Tuning an antibody against VorC

The starting design is an antibody Fv, a pair of heavy and light variable domains, modelled against ketoisovalerate oxidoreductase subunit VorC. It sits over a short target helix and reaches onto the neighbouring loops and a strand. All structures and binding effects here are computational estimates that experiments would have to confirm.

Target: MSKSDKKEPYPVINILECKACGRCLLACPKGVLSMSEELNERGYHYVVYKGEGCSGCANCFYTCPEPLAIEIHIPLKEEKAE

Starting design: VH: QVQLQESGPGLVKPSETLSLTCTVSGGSIINDYYYWGWIRQPPGKGLEWIGSINHNGFTLYNPSLKSRVTISVDTSKNQFSLKMNSMTAADTAVYYCARVTIRGLSIRNRPLRDWLDYWGQGTLVTVSS VL: QSALTQPPSVSGAPGQRVAISCTGSSANIGYGYAVHWYQQLPRTAPKLLIYGNSNRPSGVPDRFSGSQSGTSASLVITGLQPEDEADYFCQSYDKSQNAWVFGTGTKVTVL

Co-folded model of the target and the binder:
Amino acid sequence: MSKSDKKEPYPVINILECKACGRCLLACPKGVLSMSEELNERGYHYVVYKGEGCSGCANCFYTCPEPLAIEIHIPLKEEKAE
Amino acid sequence: QVQLQESGPGLVKPSETLSLTCTVSGGSIINDYYYWGWIRQPPGKGLEWIGSINHNGFTLYNPSLKSRVTISVDTSKNQFSLKMNSMTAADTAVYYCARVTIRGLSIRNRPLRDWLDYWGQGTLVTVSS
Amino acid sequence: QSALTQPPSVSGAPGQRVAISCTGSSANIGYGYAVHWYQQLPRTAPKLLIYGNSNRPSGVPDRFSGSQSGTSASLVITGLQPEDEADYFCQSYDKSQNAWVFGTGTKVTVL
């Protein structure tokens, strides 16, 4: 499924920037993040999105100490919800 | 439409705890795209963000104030609150509550957009014996 | 501490153009976090003026414009009016501090 077809918010994780601190898992109220069984090229069990259930609250973005590791996609229609 | 109103004492003695409440009307505090923030402004000076909270209870605090600040939310009353311990004269300021709107596309490395679209009228808190 | 620096004051005659700079760093504006601007009229609360670097909320005249380049942003007021006399603050997010940060503020005086 292309990302233009997604109608819900989701986190975008840059695998190589994640250092496996686990703060985002603790901050997620929906429990939709987990640590991978695989290591990235820098030796970390990076965080993985389970593929559904994100509400777009951005807790994970705000708690993550790595500036490039997590971003939040919010569908364009939500930007006009006033 | 959405309105925010600060309430609490205008005078606090040195070393005491400030307690303020912000009441939100015209819209629900239960919304995943909003944070609820506290900002202060000493007389004649600039704006300082104190901290923010969302309806799930997730908080962010200004690192310079974190040790003495607690922000809480009461979704049943559509309110959020600020407590600041160990007040001093340097804490004399107008205290604002505000709504932080989270809008953004972070696809293709575009950062999240987060701005303060509604502000309360502010309440002056003076720290004096 | 202020992660965003603004000139303390700028002035112009009615009808003139004034510009207000907002200078940040690679941890905020230079990383790509959007800059927002607030107008604070005397004895009032701040009001959103520009969001997302350059967007005007409904009701804000098109004589107000914003832009961003590198580690800095700029608010431009063309056709300066007496009612534009106010304090103006930029705001962004600083990831190194995990904090919403405001600029130092600029007083615009209409001569």

Residues are numbered sequentially along each chain. Target F61 and Y62, in the helix, are surrounded by heavy Y35, F58, L60 and L112 and light Y33, Y93 and W100. Heavy Y35 and N54 hydrogen-bond to target N59, and heavy D114 to target Y62. Heavy CDR3 runs along target I72 to L76. Each round is compared with the reference, the best design so far.

What happens with heavy L60Y and light Y31A? The variant is predicted to bind far more weakly. Heavy L60 packs against target Y62, while light Y31 rests on target P67 and L68 and hydrogen-bonds to the P67 backbone. Tyrosine may crowd the first site and alanine leave the second bare, but the variant has no reliable pose to show which matters.

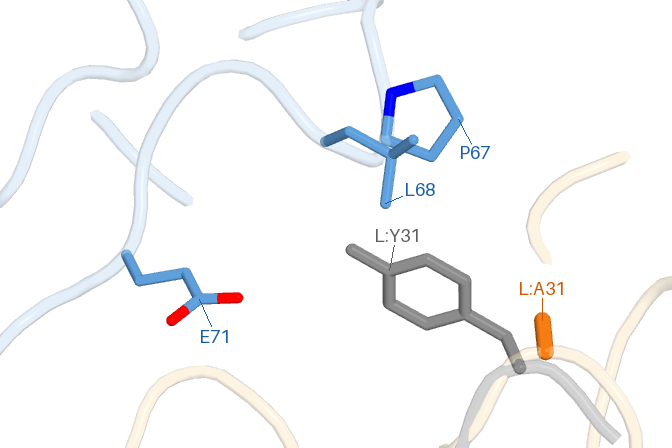
Light Y31A, laid onto the earlier pose near target P67, L68 and E71, with the old side chain gray, the new one orange and target residues blue. Here and below, any dashes link polar atoms that lie close in one sampled model; the description keeps to bonds found in a majority of the models.

How does heavy F58K/L60T fare? Predicted affinity is much lower, and the model cannot place the antibody with confidence. Heavy F58 covers target A27, N59, Y62 and T63, with heavy L60 also on Y62. A charged lysine and a short, polar threonine probably make poor replacements for this hydrophobic cover.

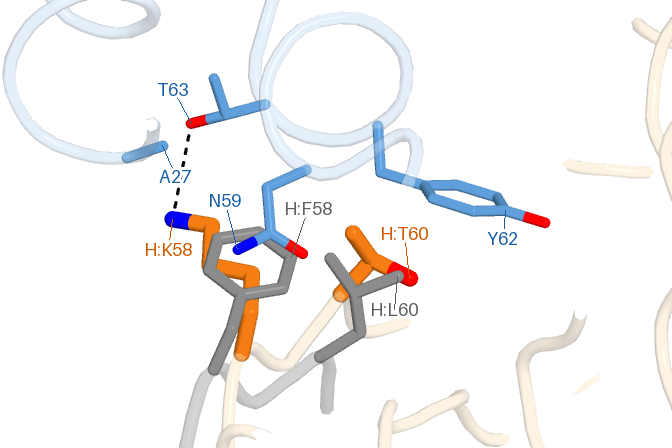
Heavy F58K/L60T with target A27, N59, Y62 and T63.

Does heavy Y33L/R103K make a difference? Predicted affinity is essentially unchanged. Leucine keeps the tyrosine's contacts with target G56 and I74 but loses target E78. Lysine forms a salt bridge with target E79, where arginine only packed. These effects may cancel, or this acidic stretch may contribute little.

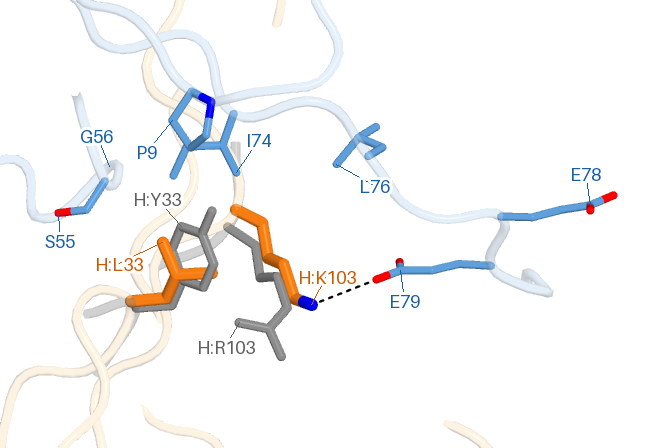
Heavy Y33L/R103K with target G56, I74, E78 and E79.

What about heavy G104H/L105F with light Y93V? The combination is expected to reduce affinity. Histidine packs on target A58, I72 and I74 but gives up glycine's backbone hydrogen bond to I74. Phenylalanine keeps leucine's contact with target L76 and loses H73. Valine no longer reaches target F61 and Y62, so the missing aromatic ring is one plausible cause among several.

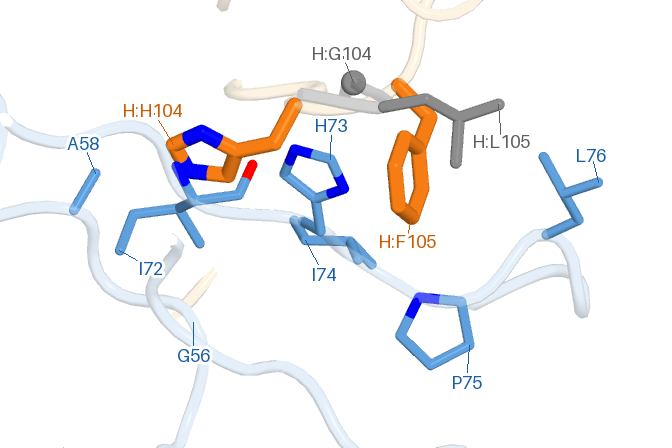
Heavy G104H/L105F with target A58, I72, H73, I74 and L76.

Next, what do heavy D32K/S106N and light N98D do? The design is predicted to bind much more weakly, with no dependable pose. In the reference, heavy D32 hydrogen-bonds to target S55 and heavy S106 to the backbone of target I72, while light N98 grazes target Y62 and C64. Longer side chains could disrupt those bonds, and the new aspartate might put a charge somewhere poorly solvated.

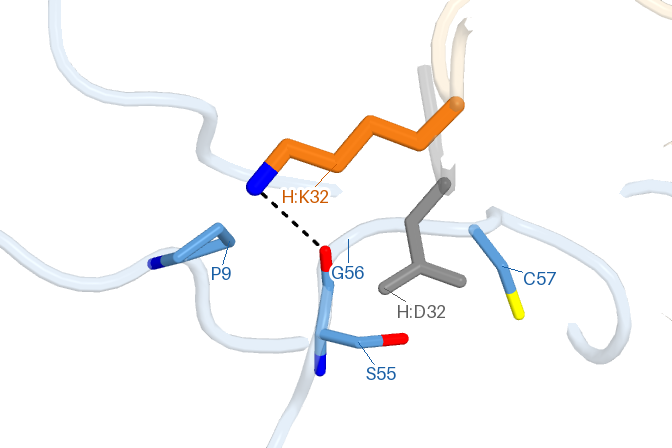
Heavy D32K with target S55, G56 and C57.

How do heavy R103G/N109L and light Y93F compare? Predicted affinity stays about level. Glycine gives up arginine's contact with target E79, and leucine finds target V12 where asparagine had no lasting partner. Phenylalanine packs on target F61 and Y62 just as tyrosine does, suggesting that the hydroxyl is dispensable.

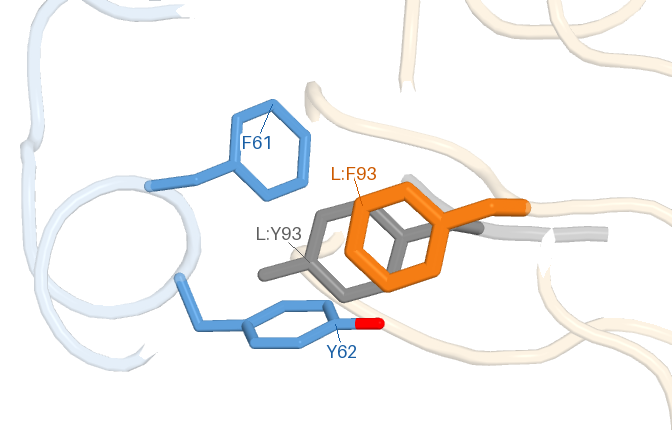
Light Y93F with target F61 and Y62.

What follows from heavy F58L/S106N? Predicted affinity falls sharply, and no convincing pose emerges. Leucine is hydrophobic but lacks the flat face that phenylalanine lays on the target helix, and asparagine may not reproduce serine's bond to target I72. Both positions also changed in earlier rounds with large predicted losses, so neither can be singled out.

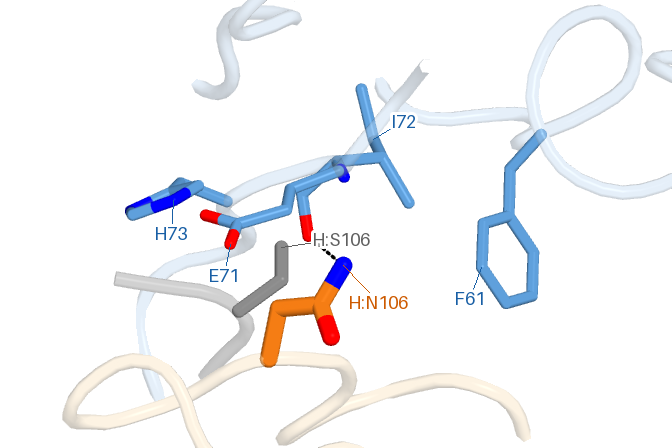
Heavy S106N with target F61, E71, I72 and H73.

And heavy P111R with light Y93F? This pair is predicted to bind more tightly and becomes the reference. The contacts do not explain why: neither proline nor arginine touches the target steadily, phenylalanine keeps the same packing on target F61 and Y62, and heavy L105 loses target L76. Removing proline may let the loop settle differently.

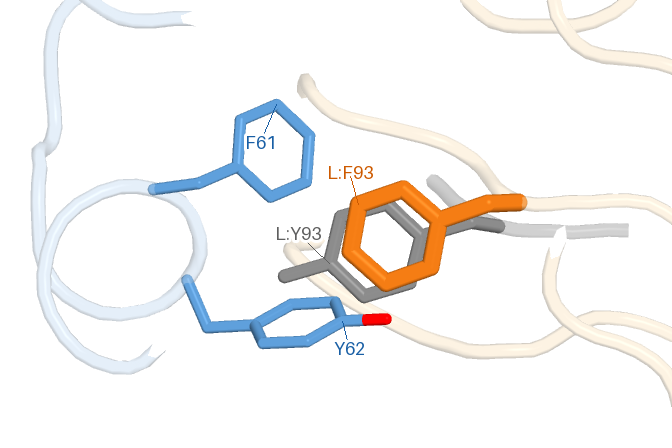
Light Y93F with target F61 and Y62.

What does heavy I102L/G104S/W115Y bring? It is expected to enhance affinity, and all three substitutions are carried forward. Isoleucine touches target A58 in the reference, whereas leucine packs on target C57 and I74. Glycine by now only brushes the target, but serine packs on target H73 and I74 and hydrogen-bonds to the I74 backbone. Neither residue at heavy 115 makes a steady contact. Heavy R111 also gains a salt bridge to target E71, suggesting a better seated loop overall.

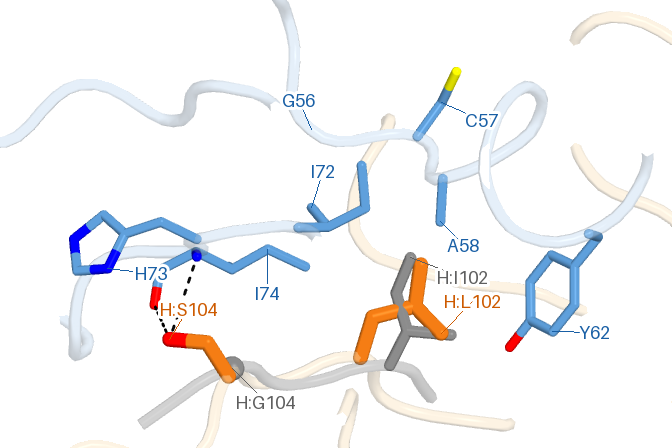
Heavy I102L/G104S with target C57, A58, H73 and I74.

Where does heavy Y33K/N54Y lead? Predicted affinity is far lower, and the pose shifts. Lysine abandons the tyrosine's packing on target G56 and I74 for a hydrogen bond to the target E78 backbone. The new tyrosine touches target C57 but loses asparagine's bond to target N59. Heavy D32 gains a salt bridge to target K30, yet heavy S104 and R111 lose their bonds to the target strand region. The new contacts apparently cannot repay the displaced ones.

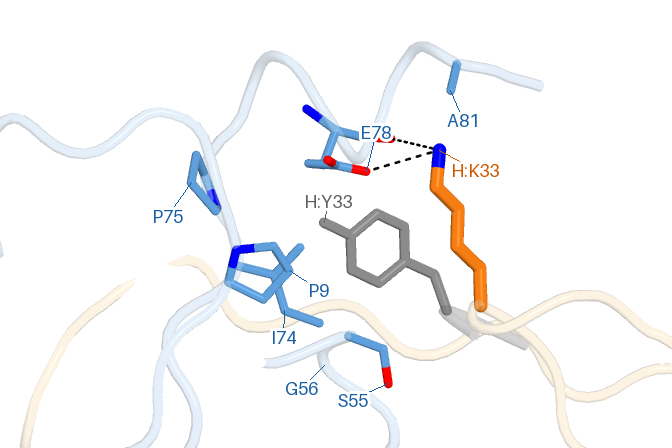
Heavy Y33K with target G56, I74 and E78.

What is the effect of heavy N56Y/T101S with light Y31L? The variant is predicted to bind more tightly and takes over as the reference. Asparagine touches target P29, while tyrosine covers both P29 and C57, and aromatic rings often stack well against proline. Heavy 101 makes no steady contact either way, and light L31 only skims target P67 and L68, where tyrosine packed. The broader packing at heavy 56 is the likeliest explanation, though it is not tested alone.

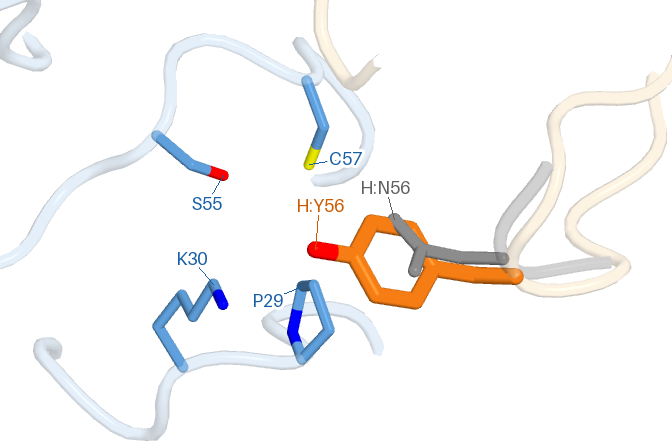
Heavy N56Y with target P29, K30, S55 and C57.

How about heavy F58G/R103K with light F93Y? These are expected to reduce affinity greatly. Glycine removes the ring covering target N59, Y62 and T63, and light N98 loses a hydrogen bond to the target Y62 backbone. Heavy 103 is marginal with either side chain, and light Y93 keeps the packing on target F61 and Y62. Losing heavy F58 is thus the probable cause.

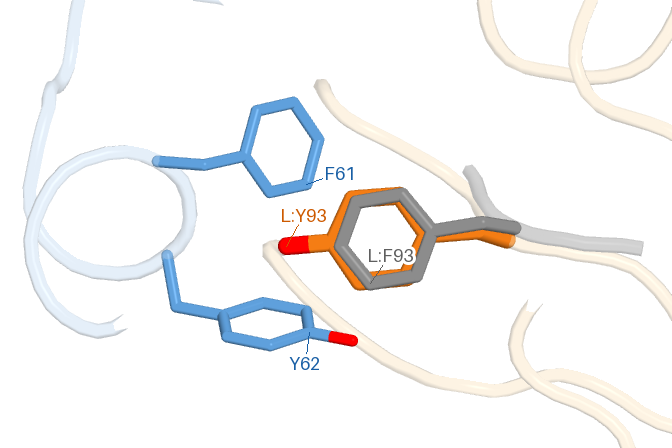
Light F93Y with target F61 and Y62.

What comes of heavy D32F/Y56V with light K95M? Predicted affinity is again much lower. Phenylalanine spreads over target P29, K30, S55 and C57 but lacks aspartate's hydrogen bond to S55. Valine retains little of tyrosine's packing. Methionine still touches target P67, but cannot replace lysine's hydrogen bonds to the backbone of target F61 and C64. The heavy R111 salt bridge also goes. Added hydrophobic surface seems a poor trade for these interactions.

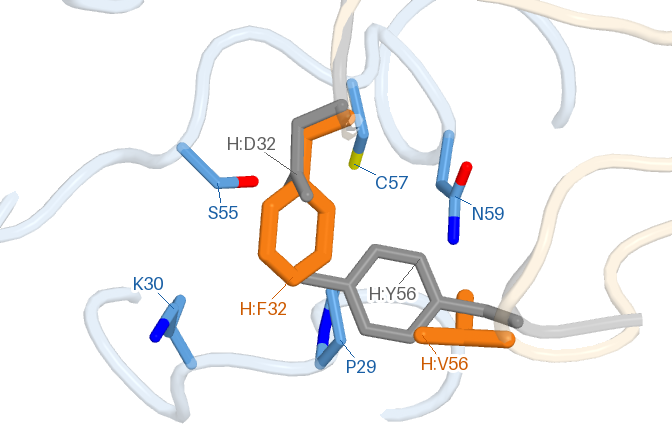
Heavy D32F/Y56V with target P29, K30, S55 and C57.

Do heavy Y34E/I107S and light Y33F change things? The design is predicted to bind about as well as the reference. Neither heavy position has much target contact before or after, and light F33 preserves the packing on target F61. Heavy D117 gains a salt bridge to target K77, perhaps offsetting contacts that heavy D32 and L102 lose around target S55 and C57.

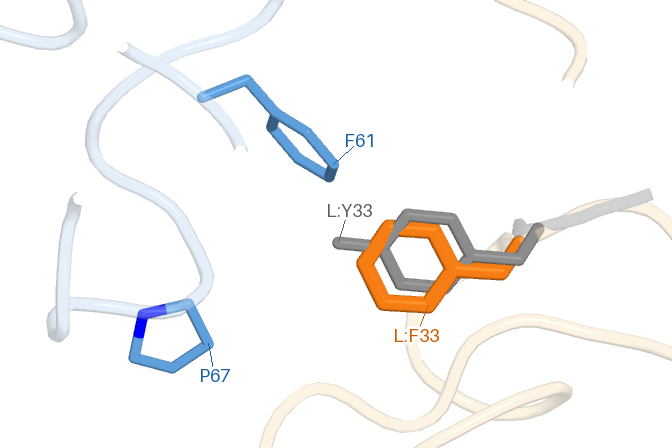
Light Y33F with target F61 and P67.

What happens with heavy Y33I/Y56N and light W100L? The variant is predicted to bind more weakly. Isoleucine keeps target G56 and I74 but loses P9, asparagine keeps target P29 but loses C57, and leucine falls short of target Y62, which tryptophan touches. Three aromatic rings go at once, and the reduced coverage probably accounts for the decline.

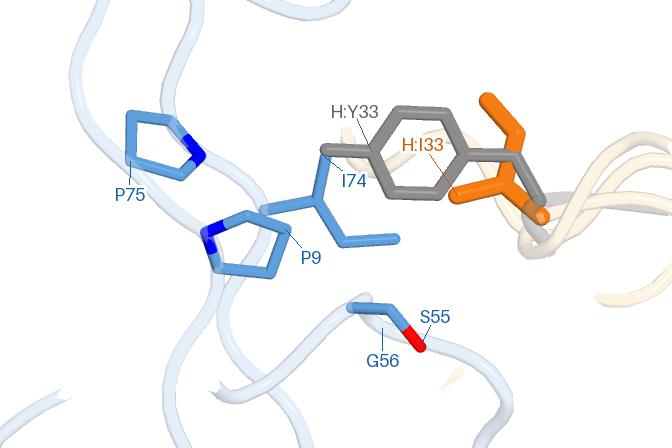
Heavy Y33I with target P9, G56 and I74.

The best design overall carries heavy N56Y/T101S/I102L/G104S/P111R/W115Y and light Y31L/Y93F. Its interface is modelled with confidence, and its predicted affinity is far higher than the starting design's.

Final design: VH: QVQLQESGPGLVKPSETLSLTCTVSGGSIINDYYYWGWIRQPPGKGLEWIGSINHYGFTLYNPSLKSRVTISVDTSKNQFSLKMNSMTAADTAVYYCARVSLRSLSIRNRRLRDYLDYWGQGTLVTVSS VL: QSALTQPPSVSGAPGQRVAISCTGSSANIGLGYAVHWYQQLPRTAPKLLIYGNSNRPSGVPDRFSGSQSGTSASLVITGLQPEDEADYFCQSFDKSQNAWVFGTGTKVTVL

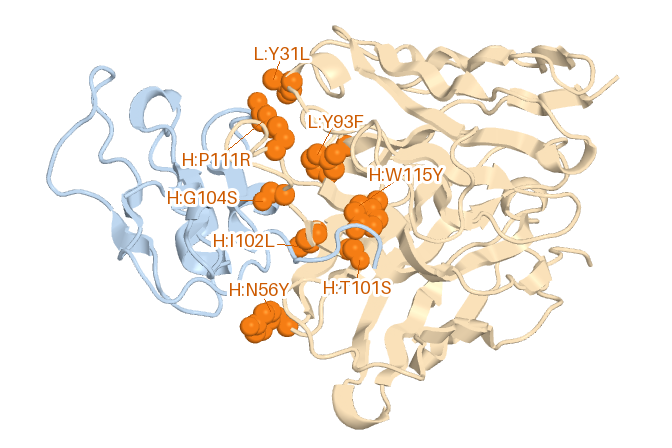
The final complex, with the target pale blue, the antibody pale orange and side chains that differ from the start shown as orange spheres.

The predictions favor a hydrophobic, largely aromatic enclosure for target F61 and Y62: phenylalanine at heavy 58, leucine at heavy 60 and 112, tryptophan at light 100, and phenylalanine or tyrosine at light 33 and 93. Alongside it, they favor tyrosine at heavy 56 over target P29 and C57, and hydrophobic side chains at heavy 33 and 102 against target I74.

The favored polar contacts are heavy D32 to target S55, heavy Y35 and N54 to target N59, heavy D114 to target Y62, heavy R111 to target E71, and light K95 to the target backbone at F61 and C64. Heavy 34, 103 and 107 appear more forgiving. Since substitutions always come in groups, these preferences are inferences, but the predictions argue against shrinking the central aromatic residues, exchanging established hydrogen bonds for bulk, or counting on a peripheral salt bridge to make up for lost packing.